The target is a bacterial Appr-1-p processing domain-containing protein.

Target sequence: MIEQLHGNLLDYKSDLLINAANGKGWMGGIFGRYVPLKGVADTIHYNDHSIEREAKIICRSRKICLGDIYITGSGRLGFKEGVLHAVTMLKPGQKADILTIEKCLNNICAFCVEKGIQSSTIPLLGTGTVFMAS

Starting minibinder sequence: MSLIELMKEKGVKWTVILFEKDPKDLSKEEREEVKEFVKVLISWAKKNGIELKNVEELLEELESQ

In silico complex, binder last:
């Protein structure tokens, strides 16, 4: 079942958080630690810096393609199953096509079923530019 | 059994949180980005027989503006 709610992405606690990721694991860098940027990845990074560190290690260690997923911890964000990074763009700011978004949805579904994950929070997937400004 | 049938049988729930503001306060660009994703999500869910709550209603609201 898929339900839409309004709210802050990080305040709604489910087992798993989905990130709108790029293929490099970049989520805001040093600048994004101190300045609240508007993207999904930027919001995650502003609130916990360890997630980008882990994401970069993974993206350096294997070839990452559009539609791929990879898992990190959630640091202090409190998502017990971690953050599942869905690669909608290879470089920051690229617009995802429909096929890439559908591939991400299929892969997230497969991951949730395989790992027995009951609840997931899913942000805007695509460009990753529309997110809540607080 | 297919992955989609297992998702339904196991009661897997996805909560979609796209923005914090009132839909009326979205910029034109923000509205179009949300509409694009919501359309893909609806199409994907219907192809796979996944139940939707509040998703189609959001799209209708955004299109009326």
């Amino acid at each position: 079942m898929i339900e839409q709610l309004h709210g802050n992405l990080l305040d709604y606690k489910s087992d798993l958080l989905i990130n709108a990721a790029n293929g490099k694991g970049w989520m805001g860098g040093i600048f994004g630690r101190y300045v609240p940027l508007k993207g999904v990845a930027d919001t995650i990074h502003y609130n916990d810096h360890s997630i980008e560190r882990e994401a970069k290690i993974i993206c350096r260690s294997r070839k990452i393609c559009l539609g791929d997923i990879y898992i990190t911890g959630s640091g202090r964000l409190g998502f017990k199953e971690g953050v599942l990074h869905a690669v909608t763009m290879l470089k920051p700011g690229q617009k995802a096509d429909i096929l890439t978004i559908e591939k991400c949805l299929n892969n997230i579904c497969a991951f949730c079923v395989e790992k027995g994950i009951q609840s997931s929070t899913i942000p805007l997937l695509g460009t990753g530019t529309v997110f809540m400004a607080s | 059994m297919s992955l989609i049938e297992l998702m339904k049988e196991k009661g897997v729930k996805w909560t979609v949180i796209l923005f914090e503001k009132d839909p009326k306060d979205l910029s034109k660009e923000e509205r179009e980005e949300v509409k694009e994703f919501v359309k893909v999500l609806i199409s994907w869910a219907k192809k796979n027989g996944i139940e939707l709550k509040n998703v189609e209603e959001l799209l209708e609201e955004l299109e009326s503006q």

All structures and binding outcomes described here are computed predictions, not measurements.

The first step, T15I, falls in the binder's strand. Thr15 rests against the target's Leu5 and Tyr12, and its backbone hydrogen-bonds to target Ser120 and Ile122. T15I is expected to leave affinity for the target intact, and the starting sequence remains the working design. Isoleucine keeps the backbone bonds and the Leu5 contact but lets go of Tyr12. Both side chains are β-branched and suit a strand, which may explain the even trade.

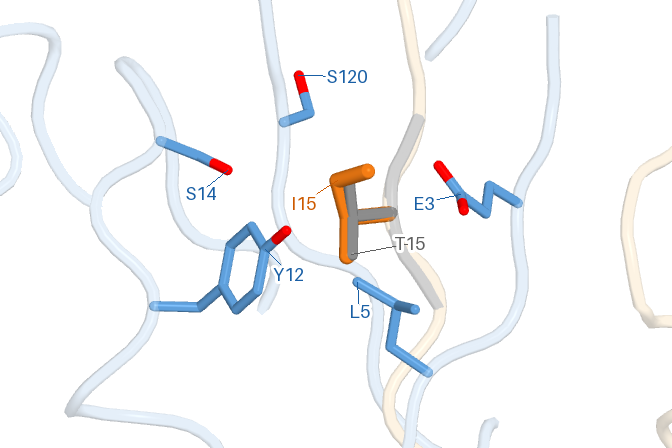
T15I beside target Leu5, Tyr12 and Ser120, with the old side chain in gray, the new one in orange and target residues in blue. Dashes in these pictures mark polar contacts in a single prediction; the text counts only contacts that most of the models share.

M7A shortens a residue in the binder's first helix, where Met7 lies against target Cys109. Once it is made, the binder is predicted to grip the target more loosely than the working design does. Alanine only grazes target Cys109 and Val113, so methionine's reach is probably needed to cover this nonpolar patch. Met7 stays.

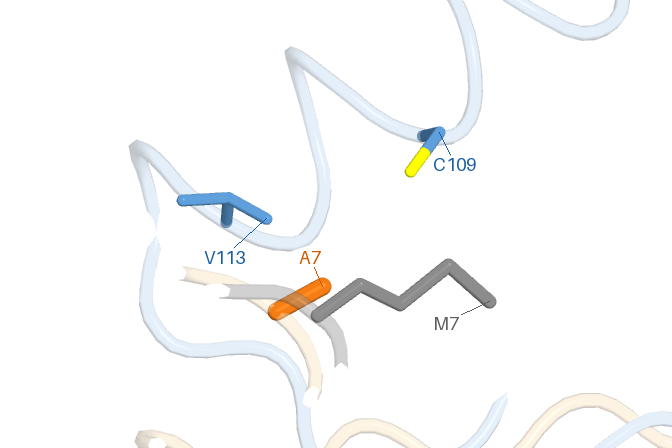
M7A with target Cys109 and Val113.

E20G removes a side chain from the loop after the binder's strand, where Glu20 touches target Gly7. If it is applied, modelled binding goes down, and the substitution is dropped. Gly20 forms a backbone hydrogen bond with Gly7, but farther away binder Val12 and Lys13 lose their hold on target Met1, and Lys13 loses its salt bridge to target Glu3. A more flexible loop may let the strand settle less favorably.

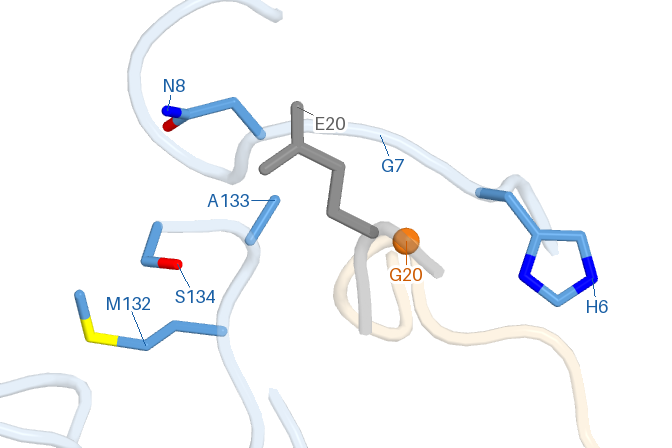
E20G near target His6, Gly7 and Asn8.

E51D trims one methylene from a residue in the loop after the binder's second helix. Glu51 leans on target Met1 and shares a backbone hydrogen bond with target Ile2. The prediction is impaired binding, so Glu51 is retained. Aspartate makes no lasting contact with the target, and Met1 now meets binder Ile4, Met7 and Lys8 instead of Val12 and Lys13. Since the charge is unchanged, aspartate's shorter reach or different backbone preferences are the likelier cause.

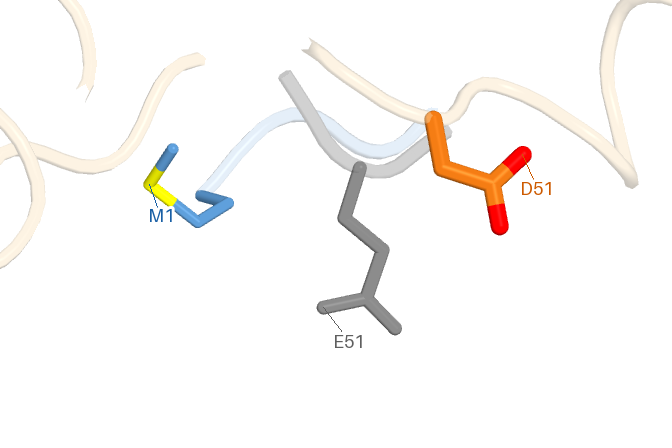
E51D with target Met1.

E20T returns to the binder glutamate that touches target Gly7. This substitution is expected to lower affinity and is set aside. Threonine merely brushes target Gly7 and Ala133, while the hydrogen bonds from binder Val12 to target Met1 and from binder Asn54 to target Gln4 disappear. A short, branched side chain seems a poor stand-in for glutamate in this loop.

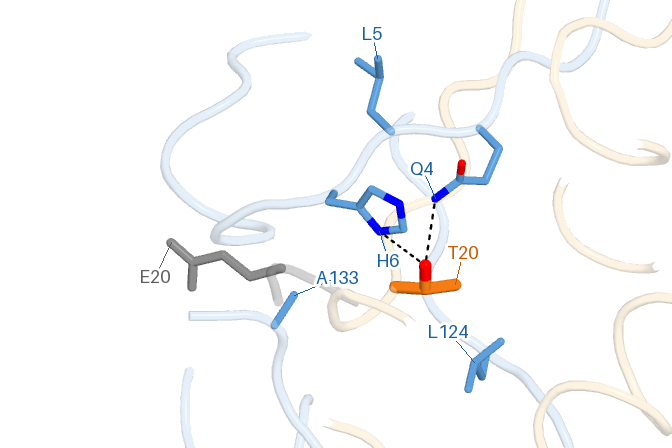
E20T, with the old binder laid onto the new pose, near target Gln4, Leu5, His6, Leu124 and Ala133.

I17R puts a charge in the binder's strand. Ile17 nestles among target Gly7, Leu9, Tyr12 and Thr121, with its backbone bonded to target Ile122. Once the substitution is made, the computed grip is looser than the working design's, and Ile17 stays. Arginine keeps the backbone bond and lies along target Leu5 and Tyr12, but gives up Gly7, Leu9 and Thr121. This largely nonpolar site probably prefers a compact hydrocarbon to a long chain whose tip needs water.

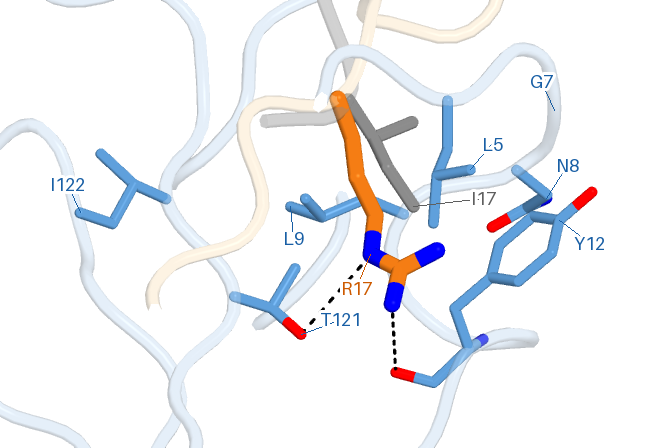
I17R among target Leu5, Gly7, Leu9, Tyr12 and Thr121.

L58F enlarges a residue in the binder's third helix, where Leu58 meets target Gln4. If it is applied, predicted binding falls sharply, and it is not kept. Phenylalanine still touches Gln4, but binder Val12 and Lys13 part from target Met1, and the salt bridge from Lys13 to target Glu3 breaks. The ring may disturb the binder's own packing, though the local contacts do not explain so large a loss.

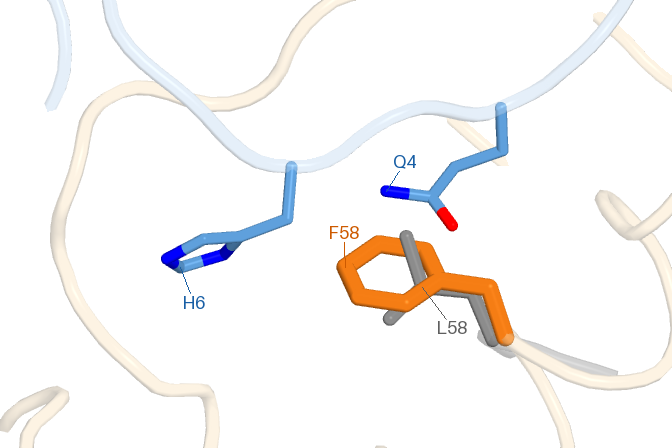
L58F with target Gln4 and His6.

W14L shrinks a central residue of the binder's strand. Trp14 contacts target Ile2, Leu105, Ile108, Cys109 and Ile122, and its backbone pairs with target Met1 and Glu3. The model reports improved binding, and W14L enters the working design. Leucine preserves that pairing, but its side chain touches only Ile2 and Ile122. Elsewhere, binder Met7 reaches target Val113 and binder Phe19 gains a backbone bond to target Gly7, while binder Val12 loses its bond to Met1. Tryptophan may be too bulky for this hydrophobic site, with leucine letting the neighboring residues seat better.

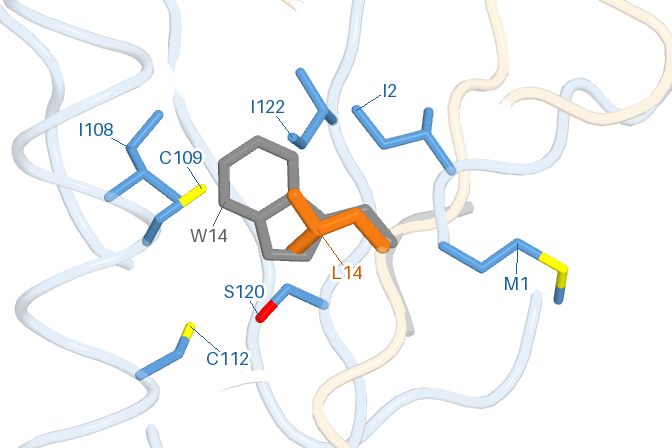
W14L among target Ile2, Ile108, Cys109 and Ile122.

I4G strips the side chain from Ile4, a residue of the binder's first helix with no persistent target contact. I4G is expected to raise affinity, and it joins W14L in the working design. Glycine does not engage the target either. However, binder Val12 regains its backbone bond to target Met1 and binder Leu14 reaches target Cys109, while contacts from binder Met7 to target Val113 and from binder Glu33 to target Val130 lapse. Glycine usually destabilizes helices, so the benefit is presumably indirect, perhaps a small shift in how this helix lies.

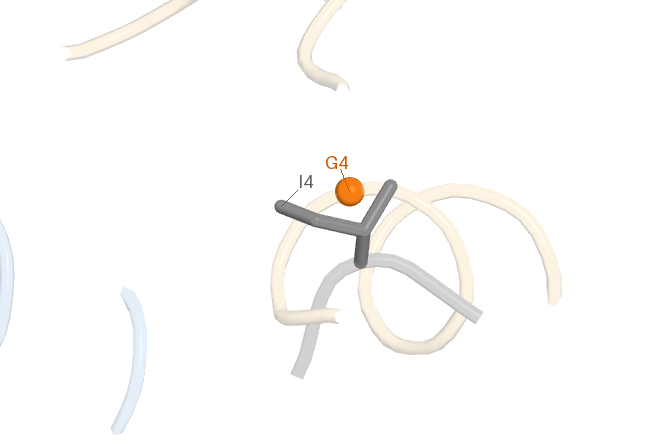
I4G, with no target residue close enough to be drawn.

E20Y places an aromatic ring in the loop after the binder's strand. In the working design, Glu20 now touches target Gly7 and Asn8 and hydrogen-bonds to Asn8. With tyrosine in place, the binder is predicted to hold the target less tightly, so Glu20 remains. The ring turns to target Ala133 and Ser134, abandoning the earlier partners. As glycine and threonine also fall short, the site appears to favor glutamate's combination of length and polarity.

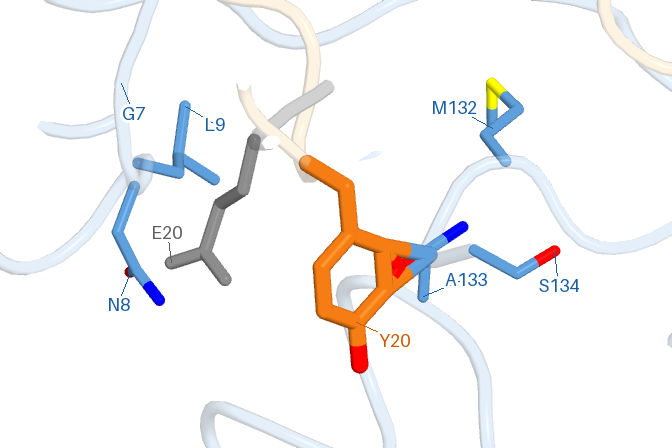
E20Y with target Gly7, Asn8, Ala133 and Ser134.

V12P alters the loop leading into the binder's strand. Val12 sits against target Cys112 and Val113 and makes a backbone hydrogen bond with target Met1. If the substitution is applied, computed binding drops steeply, and it is discarded. Proline touches target Cys112, Ile117, Gln118 and Ser119, but the Met1 bond is gone, and binder Leu14 leaves target Cys109. Proline lacks an amide hydrogen and restricts the backbone, which probably distorts the entry to the paired strand.

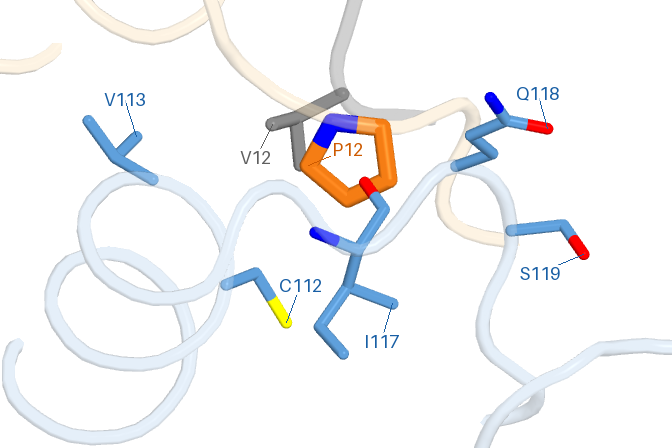
V12P near target Cys112, Val113, Ile117, Gln118 and Ser119.

E51A removes the acid from binder Glu51, which rests on target Met1 and bonds through its backbone to target Ile2. The model gives essentially unaltered binding, and the working design stands. Alanine loses the Met1 contact, which neighboring binder Ile50 picks up, but keeps the bond to Ile2. Aspartate lost that bond, suggesting that backbone placement matters more here than charge or length.

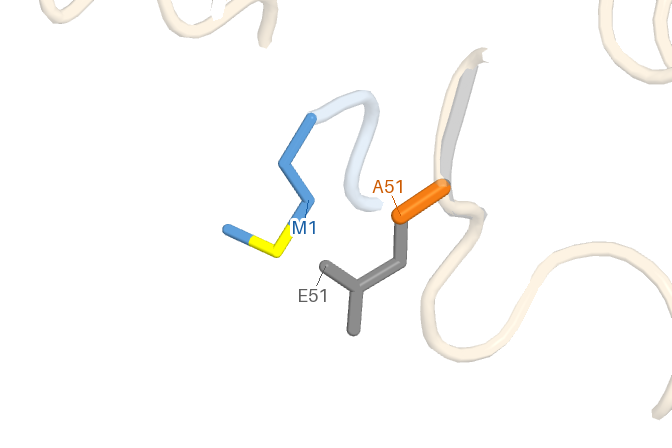
E51A with target Met1.

T15I comes up again, now alongside W14L and I4G. Binder Thr15 still touches target Leu5 and Tyr12 and pairs with target Ser120 and Ile122. The substitution is expected to leave affinity about where it is, and it is not carried forward. This time isoleucine preserves all of those contacts, so threonine's hydroxyl seems dispensable, while the added hydrocarbon brings no evident benefit.

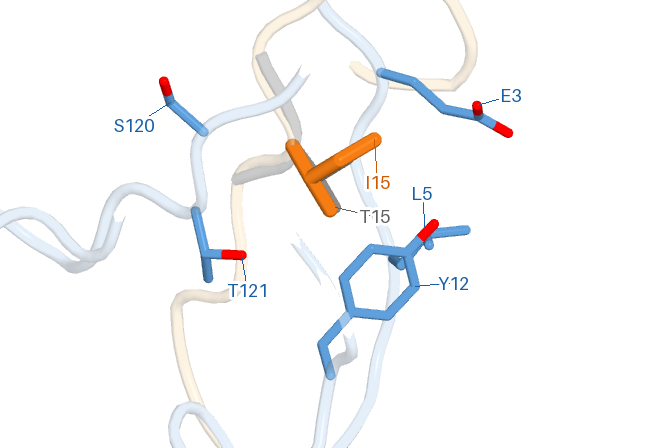
T15I with target Leu5, Tyr12, Ser120 and Thr121.

E51K reverses the charge of binder Glu51, the loop residue adjoining target Met1 and Ile2. Once it is made, the binder is predicted to grip about as tightly as the working design, which stays unchanged. Lysine keeps both the Met1 contact and the backbone bond to Ile2, although binder Glu20 loses its hydrogen bond to target Asn8. Tolerance of either charge supports a mainly backbone role for position 51.

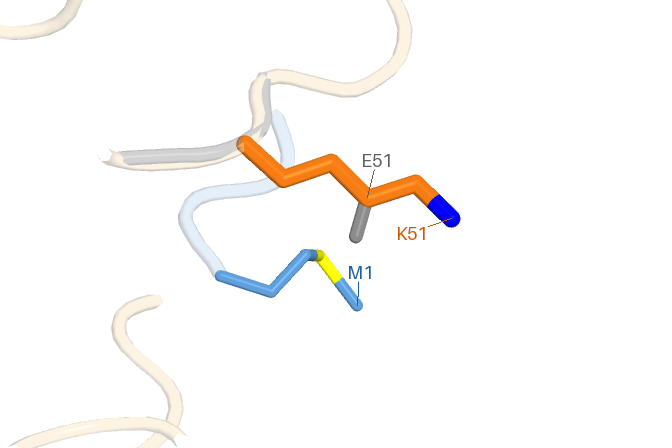
E51K with target Met1.

V16Q introduces a polar amide into the binder's strand, where the backbone of Val16 pairs with target Glu3 and Leu5. If it is applied, predicted binding goes down by a wide margin, and Val16 is retained. The variant cannot be placed reliably on the target, so its contacts are unknown. Plausibly, valine's small, nonpolar, strand-favoring side chain supports the pairing in a way that a longer, polar glutamine cannot.

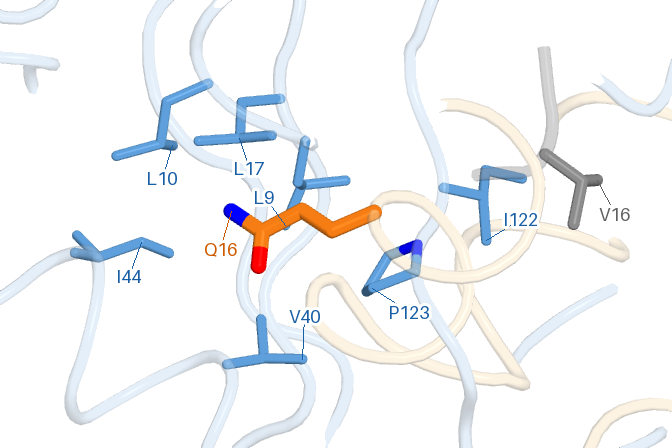
V16Q, with the variant laid onto the earlier design's pose, near target Leu9, Ile122 and Pro123.

E33D shortens an acidic residue in the binder's second helix, where Glu33 touches target Thr127. The computed result is about the same binding, and the substitution is not adopted. Aspartate still reaches Thr127, and binder Phe19 gains a contact with target Phe131. Either acid appears adequate for this polar contact.

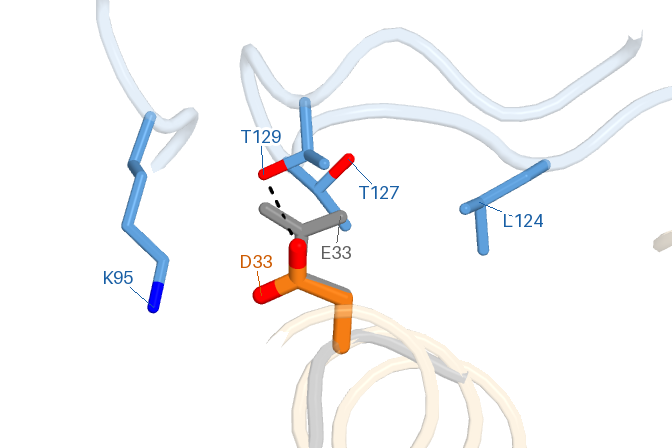
E33D near target Lys95, Leu124, Thr127 and Thr129.

The best design overall carries W14L and I4G. Its interface is modelled with confidence, and it is predicted to bind far better than the starting minibinder.

Final sequence: MSLGELMKEKGVKLTVILFEKDPKDLSKEEREEVKEFVKVLISWAKKNGIELKNVEELLEELESQ

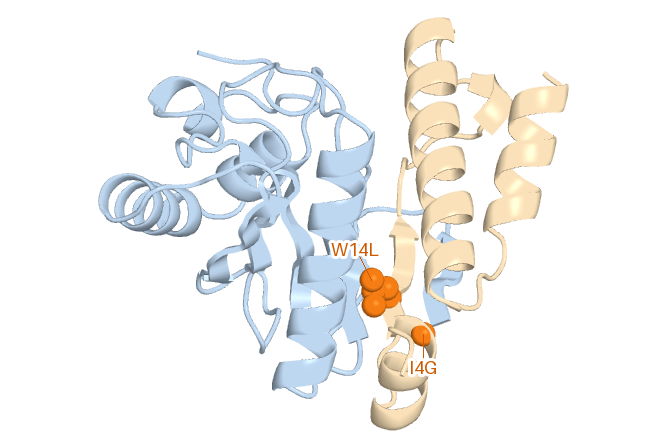
The whole final complex, with the target in pale blue, the binder in pale orange and the substituted positions 4 and 14 as orange spheres.

Against this target, the predictions chiefly favor intact backbone pairing. Binder residues 12 to 17 run between the target's Met1 to Leu5 segment and its Gln118 to Ile122 segment, while binder residues 51 and 53 pair with target Ile2 and Gln4. Along and just before the binder's strand, nonpolar side chains of modest size are preferred: valine at 12 and 16, isoleucine at 17, and leucine over tryptophan at 14. Position 15 accepts threonine or isoleucine, and position 51 accepts glutamate, alanine or lysine, all of which keep its backbone bond.

Around that core, the predictions favor a binder with the long Met7 against target Cys109, Glu20 beside target Gly7 and Asn8, Leu58 against target Gln4, either acid at 33, and glycine over isoleucine at 4. Binder Phe37, Val40, Leu41 and Trp44 cover a hydrophobic target surface including Ile98, Ile101 and Leu105, flanked by salt bridges from binder Glu36 and Lys47 to target Lys95 and Glu102, although no step tests these residues. The changes to avoid most, by prediction, are proline at 12, glutamine at 16 and phenylalanine at 58, followed by arginine at 17, alanine at 7, aspartate at 51, and glycine, threonine or tyrosine at 20.